How can a small helical binder grip a surface that mixes greasy side chains, acidic ones and loop backbone? Covering hydrocarbon pays, but any polar group covered along with it needs a partner to replace the water it loses. The surface here belongs to a TerB family tellurite resistance protein from Larsenimonas.

Target sequence: MFDAIQQFFDRMMSDDDQRRNQISVELASAAILCEVMRADQTVAPEEVEVMKAALVRQFNLSAPDVNELMTLARQETDAAVDHYQFVRLLNDQLPQEDRFHLLCAMWQIAWADGELAPLEEARIRKLADLLFLSHSDFIRAKVQVQSQRDAAG

The starting 80-residue minibinder: SEDDEELRREAEAILDEARREGKSLMAVALRLLRLGRKAKAEGLDPKEIVAEALIEYGEEMGFDRSEIAQHVNFLERHLP

The predicted pose of the binder on its target:
């Protein structure tokens, strides 16, 4: 462990806080979106671009920053034994409004090729439940994203 | 060394831009990660310099301690 990093933890953080801060909310958010993108075993360029745009908006990151975050998120999901760790972190640290925005991003990814598969909808419902978003949130996000997509033409 | 001083100057340039624009800790961490990976590829040991820079930014800009720690851990985890 680097001395500067350890001194920061010793000076600024309790042992409990240090244990809780093993992964960032930005990385966990990207990991959850990667799970939606991989649901059908096919990764389309449109899905990647939609995911990038969502992360830019939610975290105010530049496109190169988001590219790096997405690379790291794929590594985390590939290495992870327990993917529920990402959901637990998001529930602990993101307010409901930001978790709702993630749900909107999931719908945007699912609509990226112009079609919504039943398998994709079922996966989004499961993730919304795990993020403690209500059924009305699930429907509201779906309708909002579809309306935005219809207006864009 | 002269290379370490150049690395510190590059890290400070990242912080200067971030201060002007009010960038998030993740935006700064990702830029410091890229800088650190470049420095490592050139044979330097960038870890302490980039970690100190991120802590400096987070403290100066008034981010929560837990948020700073979270992003310092991110940097340590992904900088070989």
């Amino acid at each position: 462990m680097f001395d500067a990093i350890q001194q920061f933890f010793d000076r600024m953080m309790s042992d409990d806080d240090q244990r809780r801060n093993q992964i960032s909310v930005e990385l966990a958010s990207a990991a959850i979106l990667c799970e939606v993108m991989r649901a059908d075993q096919t990764v389309a360029p449109e899905e990647v671009e939609v995911m990038k745009a969502a992360l830019v908006r939610q975290f105010n990151l530049s496109a190169p920053d988001v590219n790096e975050l997405m690379t790291l998120a794929r590594q985390e999901t590939d290495a992870a034994v327990d993917h529920y760790q990402f959901v637990r972190l998001l529930n602990d640290q993101l307010p409901q409004e930001d978790r709702f925005h993630l749900l909107c991003a999931m719908w945007q990814i699912a609509w990226a090729d112009g079609e919504l598969a039943p398998l994709e909808e079922a996966r989004i419902r499961k993730l919304a439940d795990l993020l403690f978003l209500s059924h009305s949130d699930f429907i509201r996000a779906k309708v909002q994203v579809q309306s935005q997509r219809d207006a864009a033409g | 060394s002269e290379d370490d001083e150049e690395l510190r100057r590059e890290a400070e340039a990242i912080l200067d831009e971030a201060r002007r624009e009010g960038k998030s800790l993740m935006a700064v961490a990702l830029r410091l990660l890229r800088l650190g990976r470049k420095a490592k590829a050139e044979g330097l040991d960038p870890k302490e310099i980039v970690a100190e820079a991120l802590i400096e930014y987070g403290e100066e800009m008034g981010f929560d301690r837990s948020e700073i720690a979270q992003h310092v851990n991110f940097l340590e985890r992904h900088l070989p």

All structures and binding verdicts below are predictions drawn from modeling, not measurements. Each mutant is built on the current lead, initially the starting design, and compared with it. Changes are always to the binder.

Q: Binder Met26 rests against target Glu26, Leu61 and Leu69, while Gln70 hydrogen-bonds to target Gln93 and the backbone of Ile23 and Val25. Estimate whether Met26→Glu/Gln70→Pro improves, impairs or maintains binding.

A: It likely impairs it greatly, and no reliable complex emerges. The new glutamate would face a like charge, while proline cannot donate hydrogen bonds and may distort helix 4.

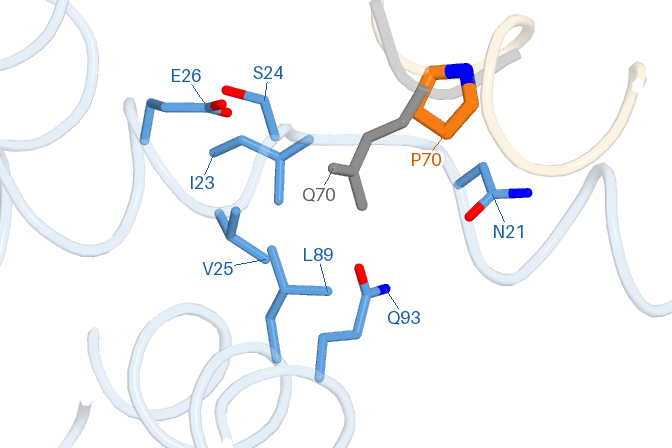
Gln70→Pro, overlaid on the earlier pose near target Ile23, Val25 and Gln93, with the old side chain gray, the new orange and target residues blue. In every panel, a dashed line is a polar contact in that particular model; the description keeps to bonds found in a majority of the models.

Q: Binder Ile68 touches target Phe8, and Phe74 touches target Leu27 and Leu72. Is the Ile68→Val/Phe74→Tyr mutant predicted to bind worse?

A: Yes, far worse, with no dependable docking. Valine may fall short of Phe8, or the tyrosine hydroxyl may lack a partner among the leucines.

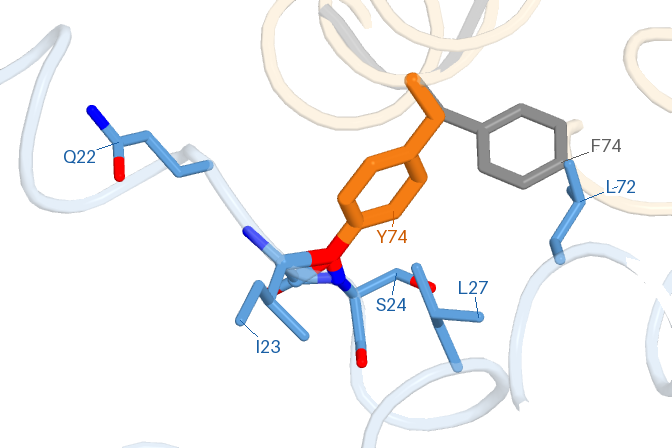
Phe74→Tyr beside target Ser24, Leu27 and Leu72.

Q: If Ile68→Met/Phe74→Trp replaces those same side chains, does predicted binding go down?

A: Yes, it drops steeply, and the placement is again uncertain. Both replacements are hydrophobic, so shape may be the difficulty.

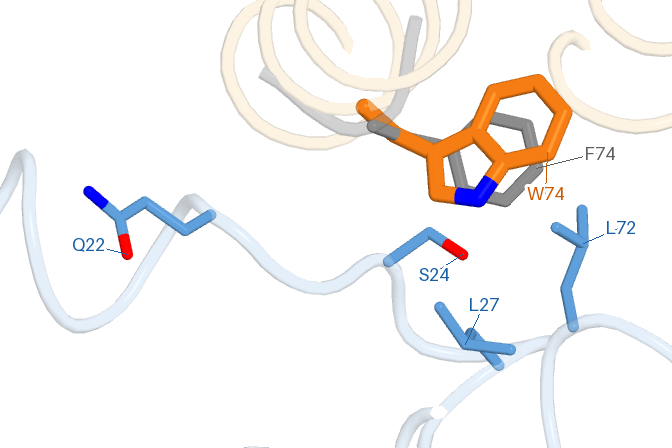
Phe74→Trp beside target Ser24, Leu27 and Leu72.

Q: Binder Met26 lies by the target's Glu26 and leucines, and Glu48 grazes target Ala4. How would you rate Met26→His/Glu48→Asp for binding?

A: Very harmful, most likely; the model settles on no clear pose. With Glu48 so peripheral, the likelier cause is polar histidine against Leu61 and Leu69.

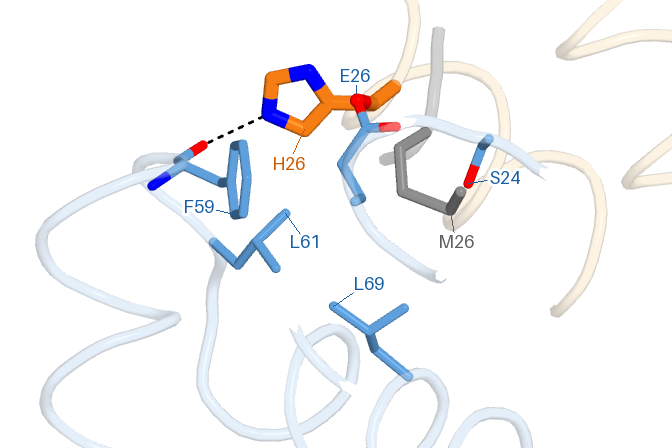
Met26→His near target Glu26, Leu61 and Leu69.

Q: Binder Ala69 contacts target Phe9, and Phe74 covers target Leu27 and Leu72. What happens to affinity with Ala69→Leu/Phe74→Asn?

A: Predicted affinity falls sharply, leaving no trustworthy pose. Leucine may crowd a tight spot, or asparagine may give up the ring's packing without compensation.

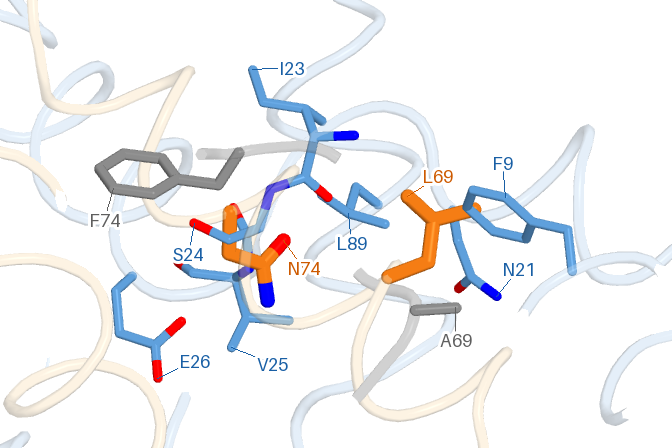
Ala69→Leu/Phe74→Asn, overlaid on the earlier pose near target Phe9, Ile23 and Ser24.

Q: Binder Met26 meets target Leu61 and Leu69, and Arg77 forms a salt bridge with target Glu76. Does Met26→Asn/Arg77→Asn weaken or strengthen binding?

A: It is predicted to weaken it greatly, with no convincing complex. Short, neutral amides probably replace neither the greasy contact nor the ion pair.

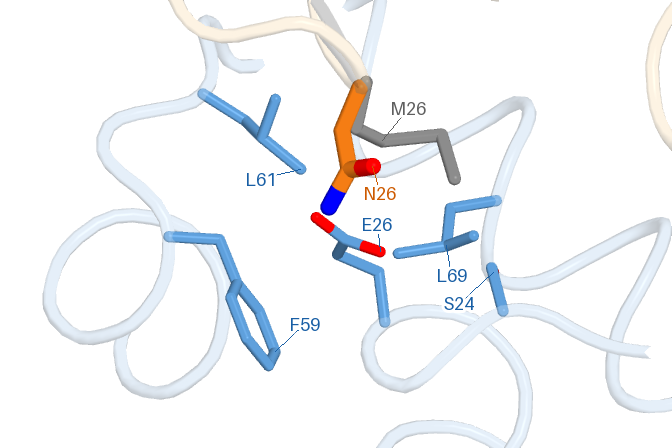
Met26→Asn, overlaid on the earlier pose near target Glu26, Leu61 and Leu69.

Q: Binder Met26 sits on target Glu26, Leu61 and Leu69, while His78 touches target Leu72 and hydrogen-bonds to Glu76. What effect on binding would you estimate for Met26→Phe/His78→Tyr?

A: It likely improves, and this mutant becomes the current lead. Phe26 lies against target Ser24, Glu26 and Leu69. Tyr78 keeps the hydrogen bond and spreads over target Leu27, Leu72 and Glu76. The larger rings plausibly bury more surface, outweighing the loss of binder His71's hydrogen bond and some Gln70 packing, though their shares cannot be separated.

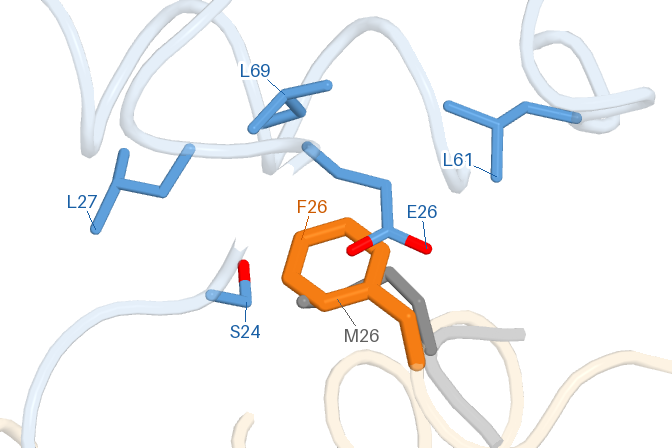
Met26→Phe beside target Ser24, Glu26, Leu61 and Leu69.

Q: Binder Leu30 leans on target Asp65 and Glu68, and Arg34 pairs with that aspartate and touches the glutamate. Is Leu30→Arg/Arg34→His expected to bind worse?

A: Yes, much worse, and no firm pose is found. Arginine seems suited to these acids, but may not fit at 30, while the shorter, mostly neutral histidine probably forfeits the salt bridge.

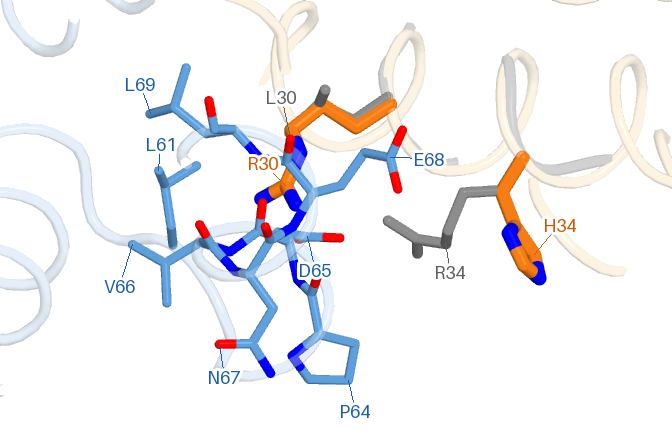
Leu30→Arg/Arg34→His, overlaid on the earlier pose near target Asp65 and Glu68.

Q: Binder Phe26 contacts target Ser24, Glu26 and Leu69, and Arg77 pairs with target Glu76. If I introduce Phe26→Leu/Arg77→Met, does binding go down?

A: Yes, the prediction drops a long way. Leu26 touches target Glu26, Leu61 and Leu69, and Met77 finds target Ile23. This packing apparently cannot make up for losing the ring, the salt bridge or both.

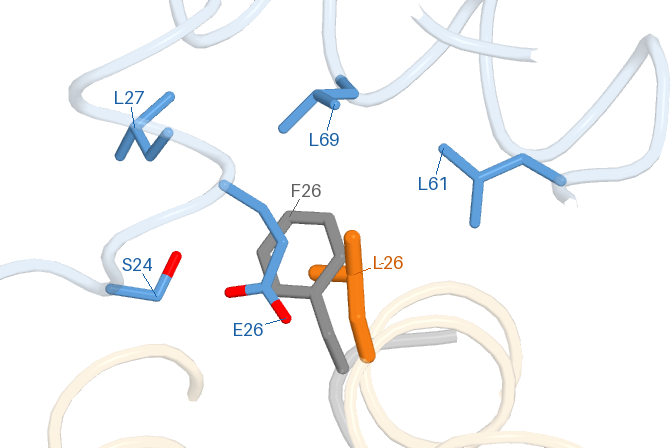
Phe26→Leu beside target Glu26, Leu61 and Leu69.

Q: Binder Asn73 touches target Asn21 and Gln22, hydrogen-bonding to the Asn21 backbone, and Phe74 rests on target Leu27 and Leu72. Rate Asn73→Tyr/Phe74→Thr as a modification.

A: Highly beneficial, most likely, and it becomes the current lead. Tyr73 lies along the target loop from Arg20 to Ile23, and Thr74 hydrogen-bonds to the target Ser24 backbone. Binder Phe26 also reaches target Leu61, while Glu48 and Glu52 gain contacts with target Ile5 and Ala4. With Tyr78 already covering Leu27 and Leu72, position 74 may now be free to serve the loop, but neither change is tested alone.

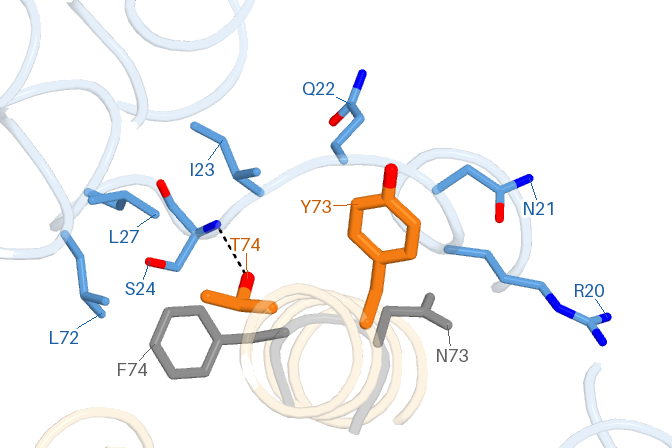
Asn73→Tyr/Phe74→Thr beside target Arg20 to Ser24.

Q: Binder Ala51 touches target Ile5, while binder Glu76 has no lasting contact. What does Ala51→Phe/Glu76→Arg do to affinity?

A: Modeled affinity falls substantially. Phe51 still meets Ile5 and Arg76 only brushes target Phe9, while binder Ile55 loses Ile5, and Glu59 and Arg65 lose target Phe8. The ring may prop the helices apart, although the charge reversal could also be responsible.

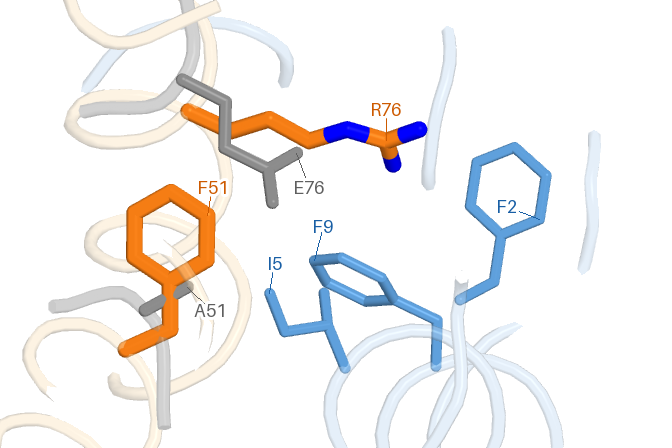
Ala51→Phe/Glu76→Arg near target Phe2, Ile5 and Phe9.

Q: Binder Ile68 and Val72 contact target Phe8 and Phe9, respectively. Does Ile68→Leu/Val72→Phe weaken or strengthen binding?

A: It weakens predicted binding, though not drastically. Leu68 shifts to Phe9, and Phe72 reaches target Phe2, Ile5, Gln6 and Phe9. Other contacts appear on this target helix, but binder Phe26 loses target Leu61 and Arg34 loses its bridge to Asp65. The added bulk may tilt the binder, trading one side of the interface for the other.

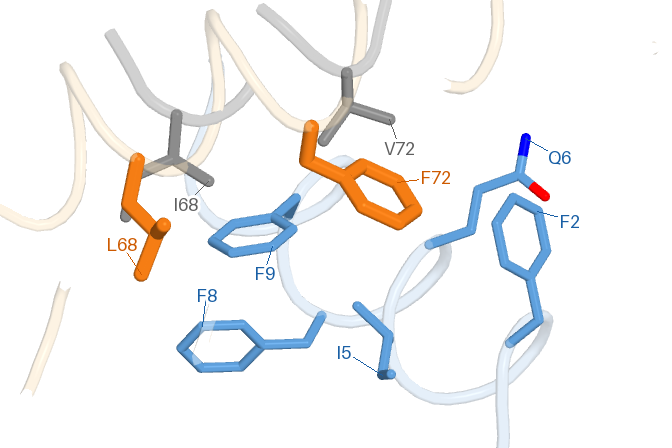
Ile68→Leu/Val72→Phe among target Phe2, Ile5, Phe8 and Phe9.

Q: Binder Leu33 touches target Leu72, and Arg34 touches target Pro64 and pairs with Asp65. Estimate how Leu33→Val/Arg34→Ile affects binding.

A: It likely impairs it severely. Val33 merely skims target Glu68, and Ile34 rests against that residue with no charge to offer. Binder Arg31 also loses its bridge to Asp65, and His71 its hydrogen bond to target Glu26. Lost reach and charge pairing probably both contribute.

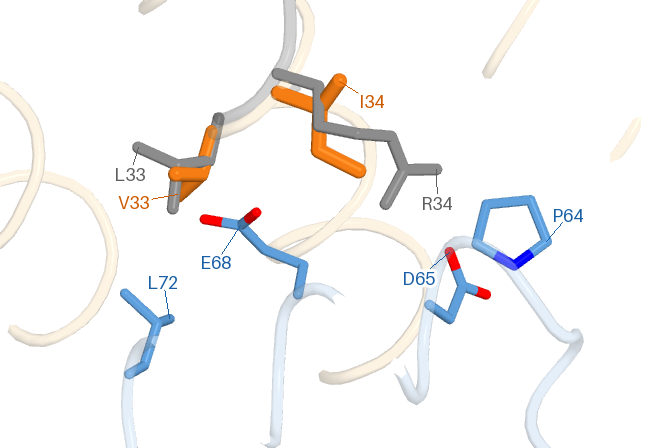
Leu33→Val/Arg34→Ile near target Asp65, Glu68 and Leu72.

Q: Binder Phe26 covers target Ser24, Glu26, Leu61 and Leu69, and Tyr73 lines the target's Arg20 to Ile23 loop. Will Phe26→Asp/Tyr73→Val bind worse in the model?

A: Yes, far worse, with no credible pose. Aspartate would put an acid beside Glu26 and the leucines, and valine is probably too short to span the loop.

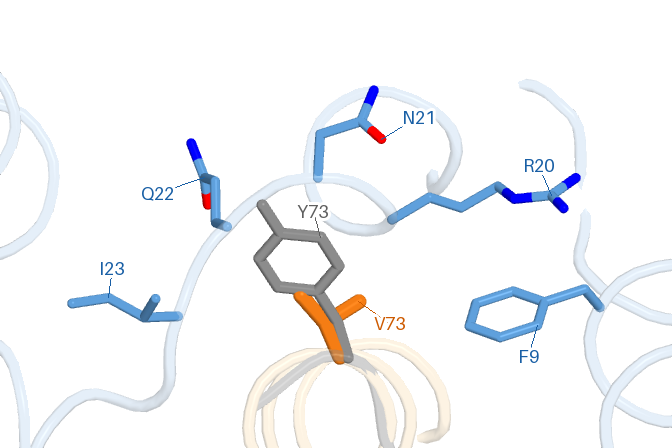
Tyr73→Val beside target Arg20, Asn21, Gln22 and Ile23.

Q: Binder Ser66 touches target Asp16 and Arg19, and Thr74 hydrogen-bonds to the target Ser24 backbone. With Ser66→Asp/Thr74→Phe, does binding go down?

A: Yes, it is predicted to drop heavily. Asp66 gains a salt bridge to Arg19 and Phe74 touches target Leu72, but the backbone hydrogen bond disappears, as does packing on target Ile5, Leu61 and some on Phe8. This fits a preference for threonine alongside Tyr73, though repulsion from Asp16 may also matter.

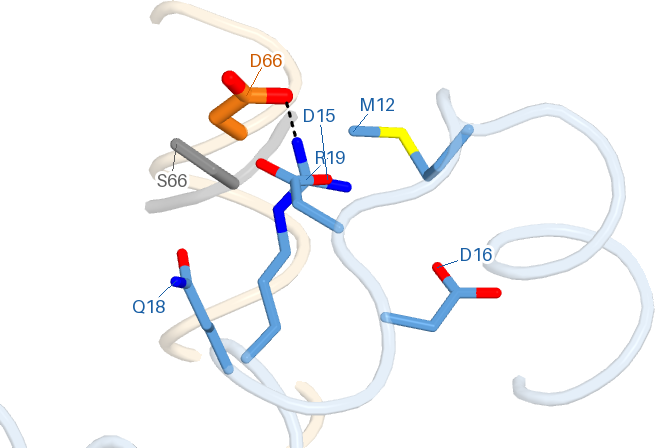
Ser66→Asp near target Asp16 and Arg19.

Q: Binder Arg37 pairs with target Glu68, and binder Glu76 makes no persistent contact. How does Arg37→Lys/Glu76→Arg rate for binding?

A: Very harmful, most likely, with the docking unresolved. Lysine keeps the charge, so the contacts do not readily explain this. Glu76→Arg appears in two poor mutants, which makes it suspect without isolating it.

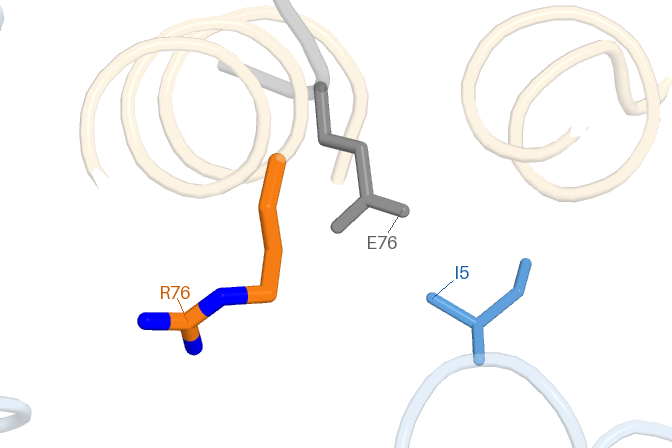
Glu76→Arg near target Ile5.

The best design overall carries Met26→Phe/Asn73→Tyr/Phe74→Thr/His78→Tyr. It is predicted to bind far better than the start, with a confidently modeled interface.

Final sequence: SEDDEELRREAEAILDEARREGKSLFAVALRLLRLGRKAKAEGLDPKEIVAEALIEYGEEMGFDRSEIAQHVYTLERYLP

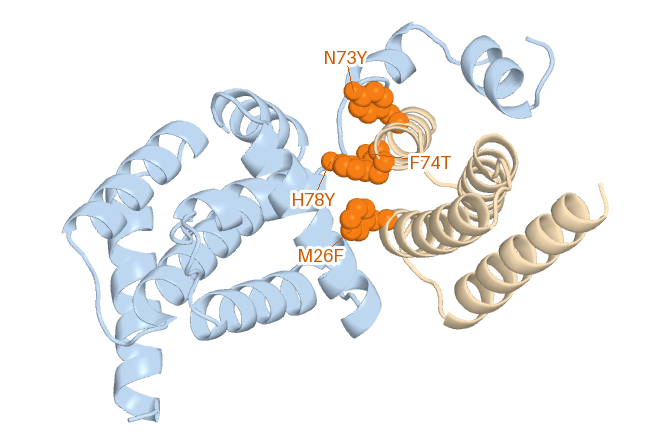
The final complex, with the target pale blue, the binder pale orange and side chains that differ from the start as orange spheres.

Since all changes came in pairs, preferences at single positions are inferences. The predictions favor aromatic rings at binder 26, against target Leu61 and Leu69, and at 78, where tyrosine covers target Leu27 and Leu72 and hydrogen-bonds to Glu76. Along the target loop, they favor Tyr73 for packing, with Gln70 and Thr74 bonding to the backbone.

They also favor keeping binder arginines at 31, 34, 37 and 77 opposite target Asp65, Glu68 and Glu76, supported by Leu30 and Leu33. Against target Ile5, Phe8 and Phe9, the modest aliphatic side chains at binder 51, 55, 68 and 72 appear sufficient. The models argue against extra bulk there, against polar or acidic residues at binder 26, and against buying a new contact at the cost of the established ones.